# Editing a minibinder against a cytochrome c domain

A histidine, the second of an adjacent pair, lay on a target loop where the binder's third helix, fourth helix and tail all met it. The target was a cytochrome c domain-containing protein from Alphaproteobacteria, possibly represented here by a single domain, and the binder was a 64-residue minibinder.

Target sequence: MPEAFDVAQGEDLYIENCAACHGANLEGQPDWRSPGPNGVLPAPPHDETGHTWHHRDGVLFDYTKLGGDATLALQGVVFQSGMPGFGDQLSDAEIWNIIAYIKSTWPERQRAVQAERSAAQRQREGN

Starting binder sequence: MPYPFDEMSDEELLAKFDKVMRFMYSGSPEFFSYDESEIFQLVGEVIKRGNKDAEKVAMEYLNI

Predicted starting complex, target first:
Amino acid sequence: MPEAFDVAQGEDLYIENCAACHGANLEGQPDWRSPGPNGVLPAPPHDETGHTWHHRDGVLFDYTKLGGDATLALQGVVFQSGMPGFGDQLSDAEIWNIIAYIKSTWPERQRAVQAERSAAQRQREGN
Amino acid sequence: MPYPFDEMSDEELLAKFDKVMRFMYSGSPEFFSYDESEIFQLVGEVIKRGNKDAEKVAMEYLNI
């Protein structure tokens, strides 16, 4: 995650690009834990009730830029995701601003542990 | 970095998965000490094995 980001722009971009599926209050779709007719899970919450804060920054970025299928394939996982990639529509900086906005909504504990995991993973990867 | 989860018995795999998921849901610092790639490979193998209860939890984790 870059050292500088724009949370206010991130909020605007979230509303424009993400909220239709993930909710204006980051609450996800109703019944997001149940697969739809095609086996694809609905959009999950991005607040502390979902799993977003359990994943490091690089995963959140890749998921947003590349979409769920492609991101998990990079990890060697086959998963049918309903999350499209936004890399053709949003710059890397804009994607990071969305992520910064989402993080800004989390309670301090969740935000701190996710930041710590992201830092530890960068260290293991050699930056 | 490959992890040998495909070589584990179903019982060993599910025991590891259950331990990791308990750390996750309890908010334990131990969960955040795992390499995330290790967790992805563990969860991916659980889904391949087809235990319905474990698969549901694994899919929820992957659905970001």

All structures and effects on binding described here came from a predictive model, and none from an experiment. That histidine was target H55, and the surrounding site offered arginines (R33, R56, R117), a glutamine (Q75) and a largely hydrophobic patch (L41, P44, Y63, L72, F79). Each variant was made from, and compared with, the parent sequence, meaning the best design up to that point.

1. I64->V shortened the binder's last residue, which had rested against target T52, H55 and Y63 and made a backbone hydrogen bond to Y63. The edit was predicted to be tolerated, and the parent sequence stayed. Valine still touched H55 and Y63 but lost T52 and the hydrogen bond, suggesting that neither was essential.

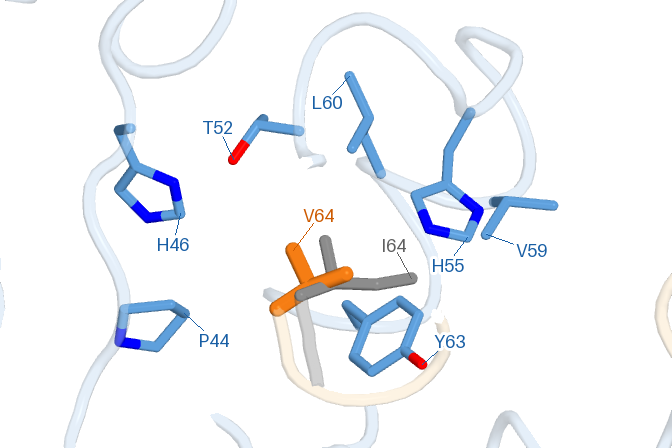
Binder edit I64->V near target T52, H55 and Y63, with the old side chain gray, the new one orange and target residues blue. In every panel, a dashed line is a polar contact in that particular model; some don't hold up in repeat predictions, and the text doesn't count them.

2. I64->R put a long, charged side chain where isoleucine had met target T52, H55 and Y63. By the model, this variant was less likely to bind, and it was dropped. Arginine lay against target L60 and Y63 but, unlike valine, left H55. The position probably suited a compact hydrophobic group better than a charge.

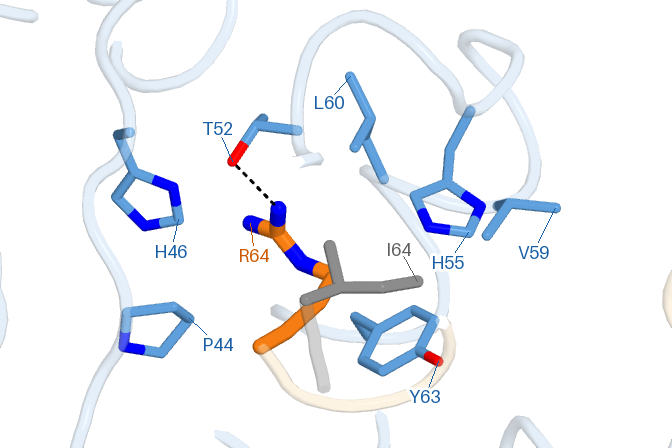
Binder edit I64->R with target H55, L60 and Y63.

3. F32->L, S37->P and L62->F came together. Binder F32 had contacted target W53, H54, V113 and R117, binder S37 had grazed target Q75, and binder L62 had touched target L72 and F79 while bonding through its backbone to Y63. The set was predicted to be tolerated and was not adopted. On the target, leucine shifted to E116, R117 and A120, proline met Q75, and phenylalanine added V77. Gains and costs may have cancelled.

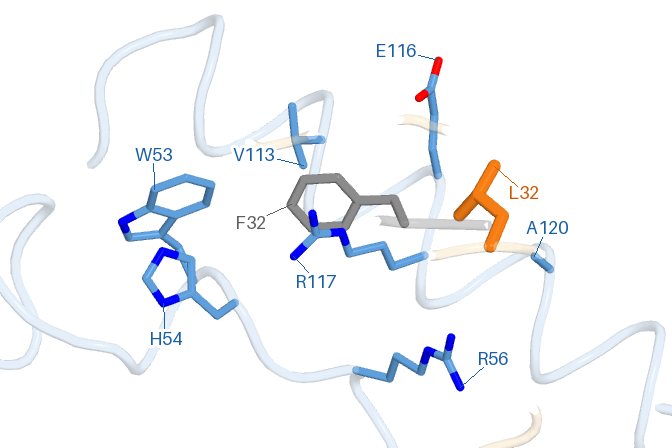
Binder edit F32->L with target W53, H54, E116, R117 and A120.

4. E36->D shortened an acid in the binder's third helix that had hydrogen-bonded to target H55 and the R56 backbone and formed a salt bridge with R56. The model rated binding about as likely as before, so the parent sequence stood. Aspartate lost those hydrogen bonds but paired with both target R56 and R117. Keeping a negative charge among these arginines plausibly compensated.

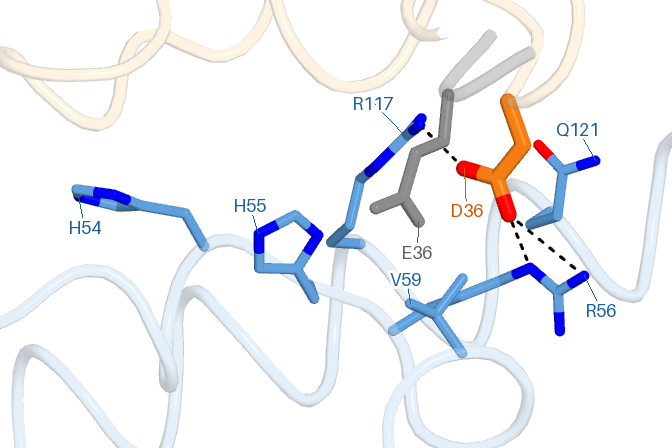
Binder edit E36->D beside target H55, R56, R117 and Q121.

5. Y61->N removed a ring in the binder's fourth helix that had leaned on target H55, to which the residue's backbone also bonded. Predicted to be tolerated, the edit was not carried forward. Asparagine kept only the backbone hydrogen bond, so the ring appeared dispensable in this setting.

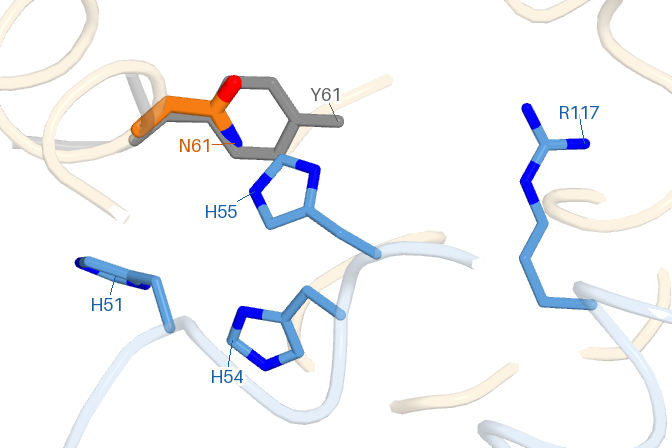
Binder edit Y61->N near target H51, H54 and H55.

6. F40->S replaced a large third-helix side chain that had spanned target H55, V59, L72 and Q75. The variant was neither more nor less likely to bind, by the model, and was set aside. Serine touched only Q75, hydrogen-bonding to it, while binder Q41 reached that residue's backbone and binder I47 met target F79. These gains may have offset the missing ring, or the ring may have contributed little.

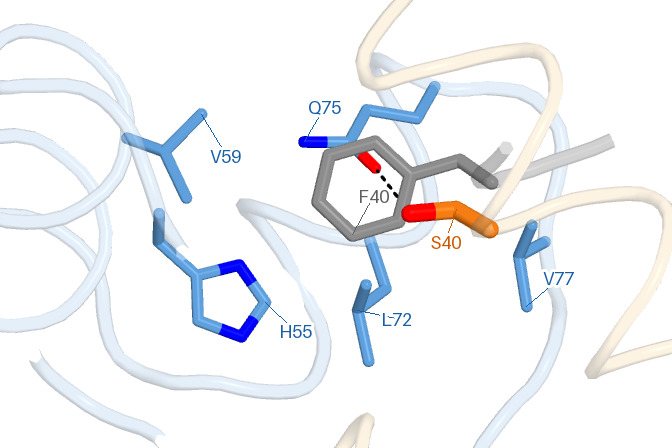
Binder edit F40->S with target H55, V59, L72 and Q75.

7. E36->I, E60->A and N63->R were combined. Binder E36 had bonded to target H55 and R56, binder E60 had formed a salt bridge with target R33, and binder N63 had nestled among target L41, P44 and F79, bonding to the P42 backbone. The combination was predicted to be damaging and was discarded. The model could not place the binder reliably, leaving the new contacts unknown. Removing acids and adding a positive charge may have suited this arginine-rich site poorly, but no single edit could be blamed.

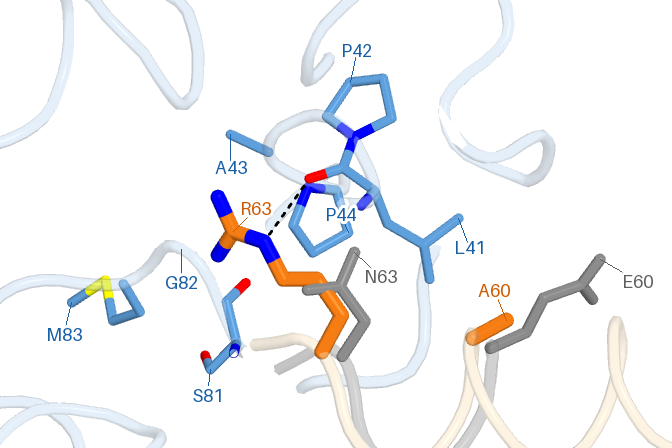
Binder edits N63->R and E60->A, with target L41, P42, P44 and S81.

8. N63->E lengthened and charged the tail residue that had contacted target L41, P44, F79 and the P42 backbone. This was predicted to be tolerated, leaving the parent sequence in place. On the target, glutamate kept L41 and F79, gave up P42 and P44, and hydrogen-bonded to Y63, S81 and the G82 backbone. The new bonds perhaps just repaid the lost contacts and the cost of partly burying a charge.

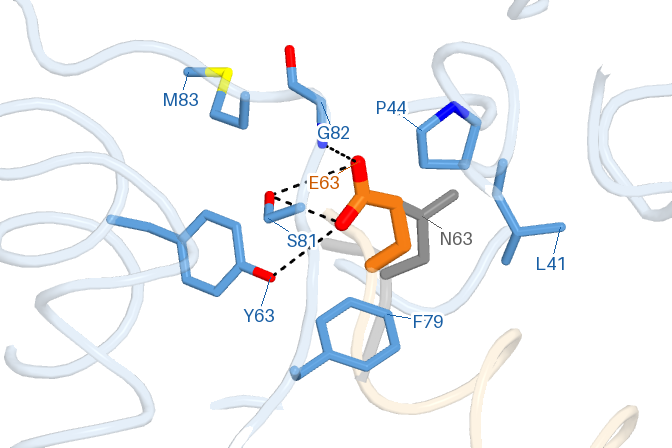
Binder edit N63->E among target L41, Y63, F79, S81 and G82.

9. F32->L was made alone, replacing the second-helix ring that had lain against target W53, H54, V113 and R117. By the model, the variant was more likely to bind, and it became the parent sequence. Leucine settled on target E116, R117 and A120, with a backbone hydrogen bond to R124. The backbones of binder M24 and Y34 gained bonds to target R117 and R56, respectively, although binder E36 lost its salt bridge and its bond to target H55. The smaller side chain probably let this segment sit better along the target helix. In variant 3, one or both accompanying edits had apparently masked the benefit.

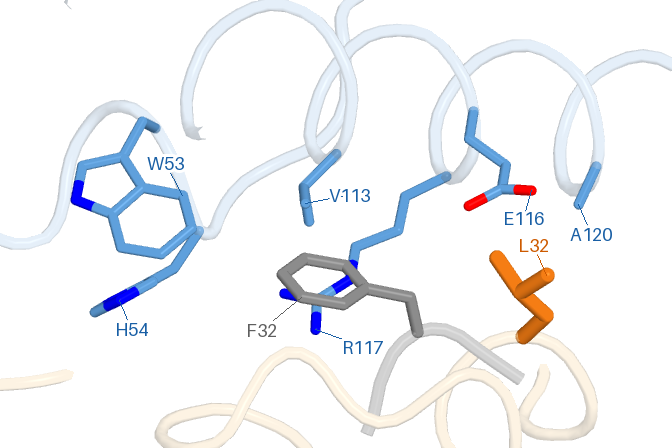
Binder edit F32->L with target W53, V113, E116, R117 and A120.

10. S33->A removed a hydroxyl from a second-helix residue that had only brushed target R124. The model found the edit tolerated, and it was not kept. Alanine made the same glancing contact, suggesting that the hydroxyl had done little at the interface.

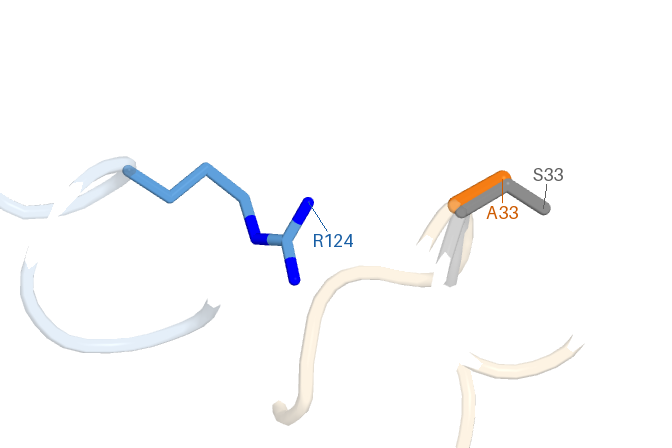
Binder edit S33->A beside target R124.

11. Y25->I exchanged a first-helix ring, which had rested on target H51 and H54, for a branched aliphatic group. The modelled likelihood of binding was essentially unchanged, as was the parent sequence. Isoleucine merely skimmed target W53 and H54, while the backbone of binder F23 gained a bond to target R117. The tyrosine's packing seemed modest in value or readily replaced.

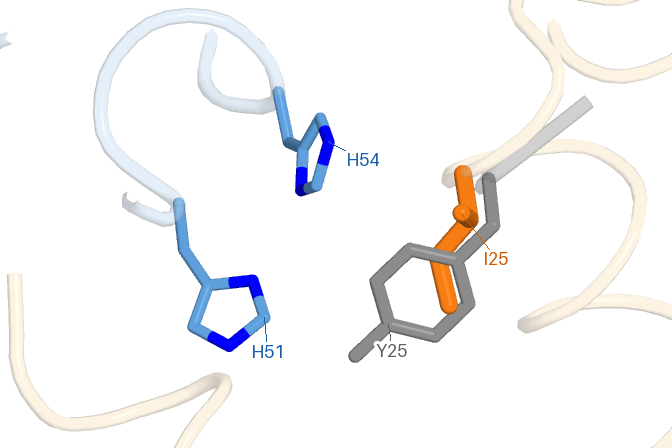
Binder edit Y25->I next to target H51 and H54.

12. I39->F enlarged a third-helix residue that had scarcely reached target R56. The edit was predicted to be damaging and was rejected. Phenylalanine met target H55, and binder E36 regained its salt bridge, but the backbone bonds gained by binder M24, L32 and Y34 in variant 9 disappeared. Although others formed, the added bulk probably disturbed that favorable arrangement.

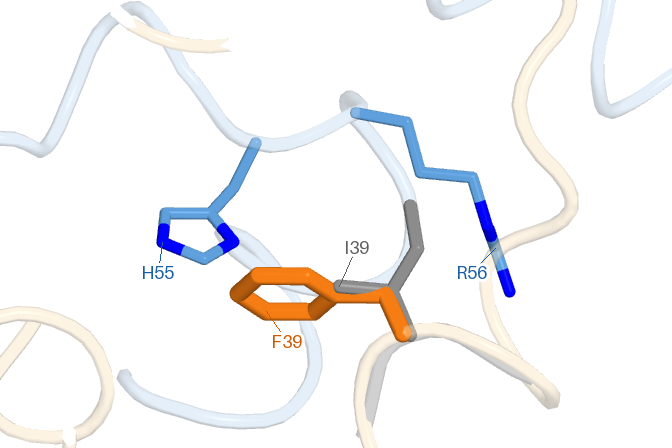
Binder edit I39->F with target H55 and R56.

13. F31->Y, V43->S and N63->Q were introduced together. Binder F31 had touched target R117, binder V43 had lacked a consistent partner, and binder N63 had contacted target L41, P42, P44 and F79. The set was predicted to be advantageous, and all three edits entered the parent sequence. Tyrosine stayed on R117, and serine found no steady contact. Glutamine retained the packing on L41, P44 and F79 while hydrogen-bonding to target Y63, S81 and the backbones of L41 and S81. Its longer, neutral amide offered the most visible explanation, although the variant did not isolate it.

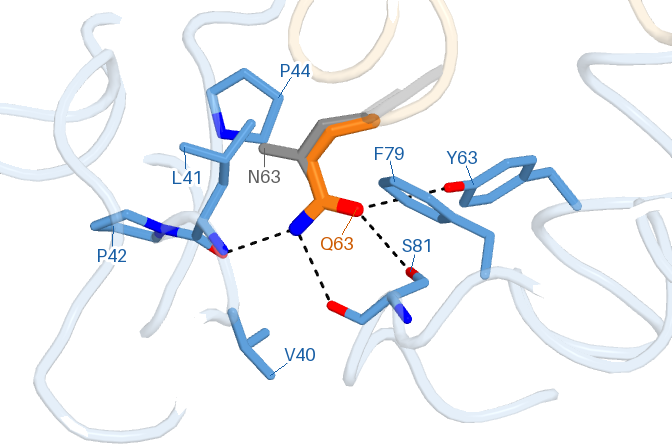
Binder edit N63->Q among target L41, P44, Y63, F79 and S81.

14. Y61->A cut the side chain lying against target H55 down to a methyl group. Binding became less likely, by the model, so tyrosine stayed. Alanine kept the backbone bond to H55 without the packing. Binder F40 also left H55, and binder E36 and I64 lost hydrogen bonds. Since asparagine had been tolerated in an earlier parent sequence, ring loss alone was an incomplete explanation; alanine may have been too small to support its neighbors.

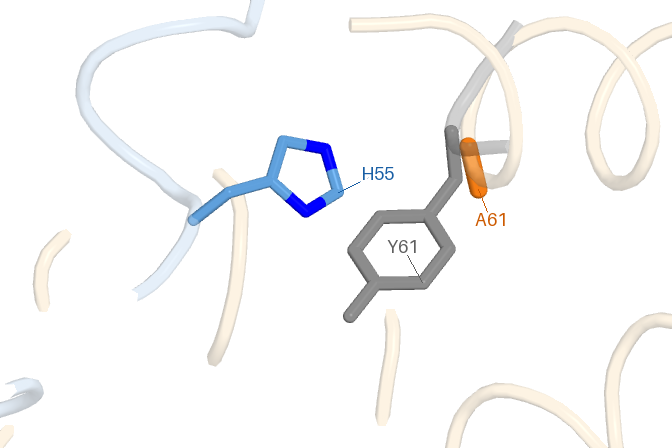
Binder edit Y61->A beside target H55.

15. F40->Y, G44->L and E60->A were made at once. Binder F40 had covered target H55, V59, L72 and Q75, binder G44 had grazed target V77, and binder E60 had lain against target R33. This variant was predicted to be strongly damaging and was abandoned. Tyrosine hydrogen-bonded to H55 but left L72, leucine pressed on V77, and alanine made only faint contacts. Binder M24, L32 and Y34 again lost contacts gained in variant 9. Extra bulk on the third helix may have shifted the binder, though the lost acid could also have mattered.

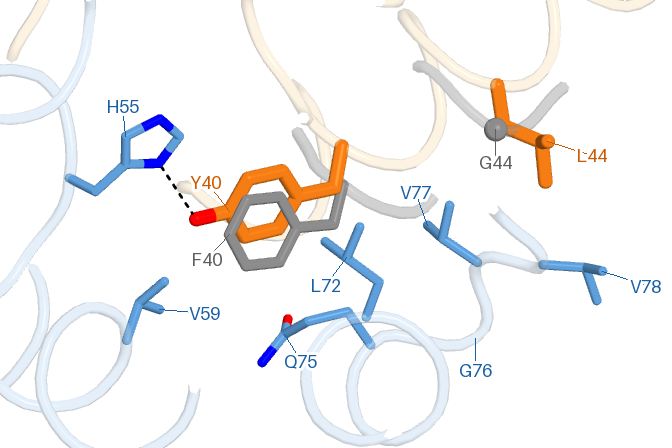
Binder edits F40->Y and G44->L with target H55, V59, Q75 and V77.

16. F40->I substituted a smaller, branched side chain for the ring that had touched target H55, V59, L72 and Q75. By the model, this variant was far more likely to bind, and it became the parent sequence. Isoleucine itself contacted only Q75, but binder E36 now packed against and hydrogen-bonded to target H55, and the backbone of binder Y31 bonded to target R56. Removing the ring probably let these neighbors fit more closely. Serine had been merely tolerated here, so isoleucine's hydrophobic shape, or the edits adopted since, may also have been needed.

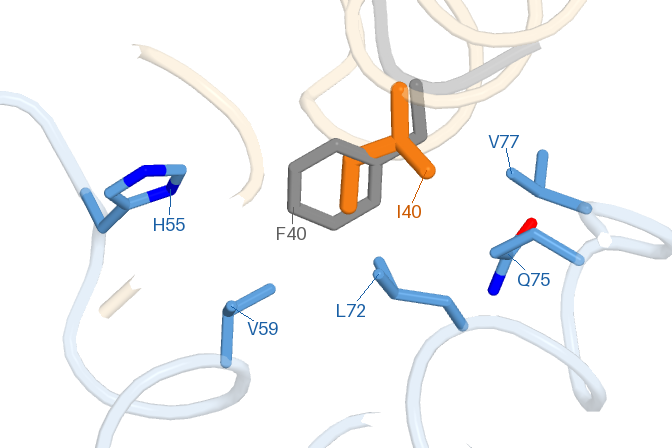
Binder edit F40->I with target H55, V59, L72 and Q75.

17. Q63->A truncated the tail residue that had hydrogen-bonded to target L41, Y63 and S81 and also touched P44 and F79. The model judged the edit damaging, and glutamine was retained. Alanine kept only packing against L41 and F79, and binder I64 lost its backbone bond to target Y63. This supported the inference that the amide helped anchor the tail.

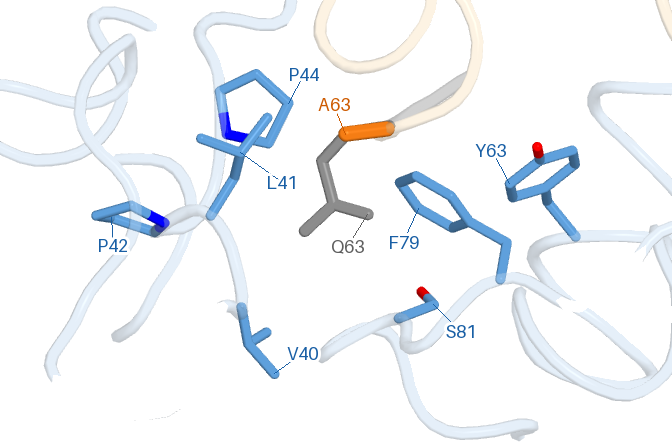
Binder edit Q63->A among target L41, P44, Y63, F79 and S81.

18. L62->M placed a more flexible hydrophobic side chain where leucine had touched target L72 and F79 and bonded through its backbone to Y63. The edit was predicted to be tolerated and was not adopted. Methionine preserved these contacts and added target V77. The extra reach brought no evident benefit, perhaps because leucine already covered the useful surface.

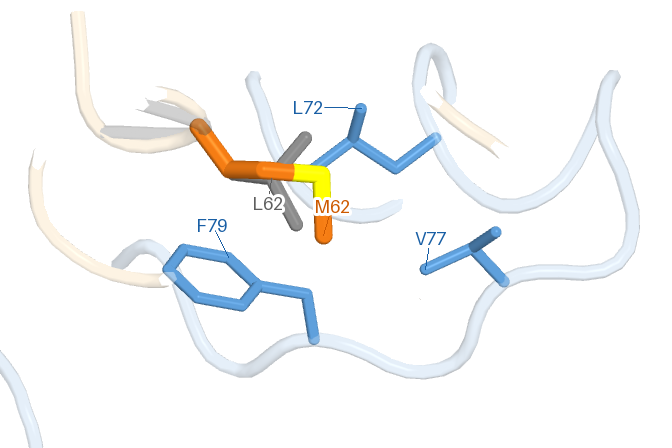
Binder edit L62->M with target L72, V77 and F79.

The best design overall was variant 16, which carried F31->Y, F32->L, F40->I, V43->S and N63->Q. By the model, it was far more likely to bind than the starting design, and its interface was predicted with confidence.

Final binder sequence: MPYPFDEMSDEELLAKFDKVMRFMYSGSPEYLSYDESEIIQLSGEVIKRGNKDAEKVAMEYLQI

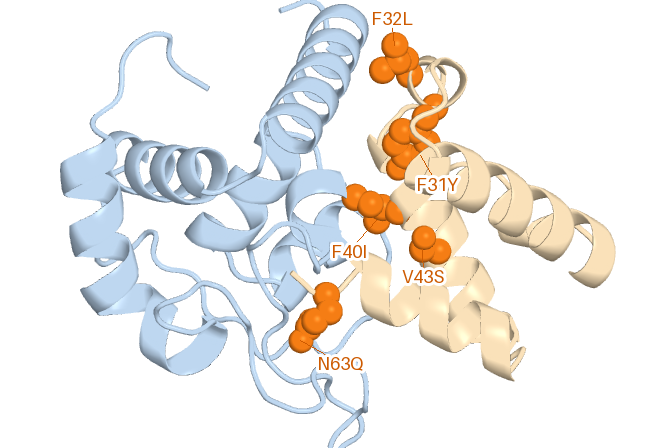
The whole final complex, with the target pale blue, the binder pale orange and side chains that differ from the start as orange spheres.

The predictions favored medium-sized aliphatic side chains at binder positions 32 and 40: leucine against target E116, R117 and A120, and isoleucine beside target Q75. Both seemed to help partly through their neighbors, by letting the binder's backbone accept hydrogen bonds from target R56 and R117. An acid at binder position 36 suited the area around target H55 and R56, with aspartate tolerated in place of glutamate.

At the binder's C-terminal end, the predictions favored a hydrophobic residue at position 62 against target L72 and F79, a hydrogen-bonding side chain such as glutamine at position 63 reaching target Y63 and S81, and isoleucine or valine at position 64 against target H55 and Y63. Binder positions 25 and 33 accepted the substitutions tried.

The changes to avoid, by the model, were phenylalanine at binder position 39, arginine at 64, and alanine at 61 or 63. Added bulk at 40 and 44, loss of the acids at 36 and 60, and arginine at 63 were suspect too, although each was seen only in combination. Overall, the predictions favored a compact third-helix face and a hydrogen-bonded tail over larger side chains that simply touched more of the target.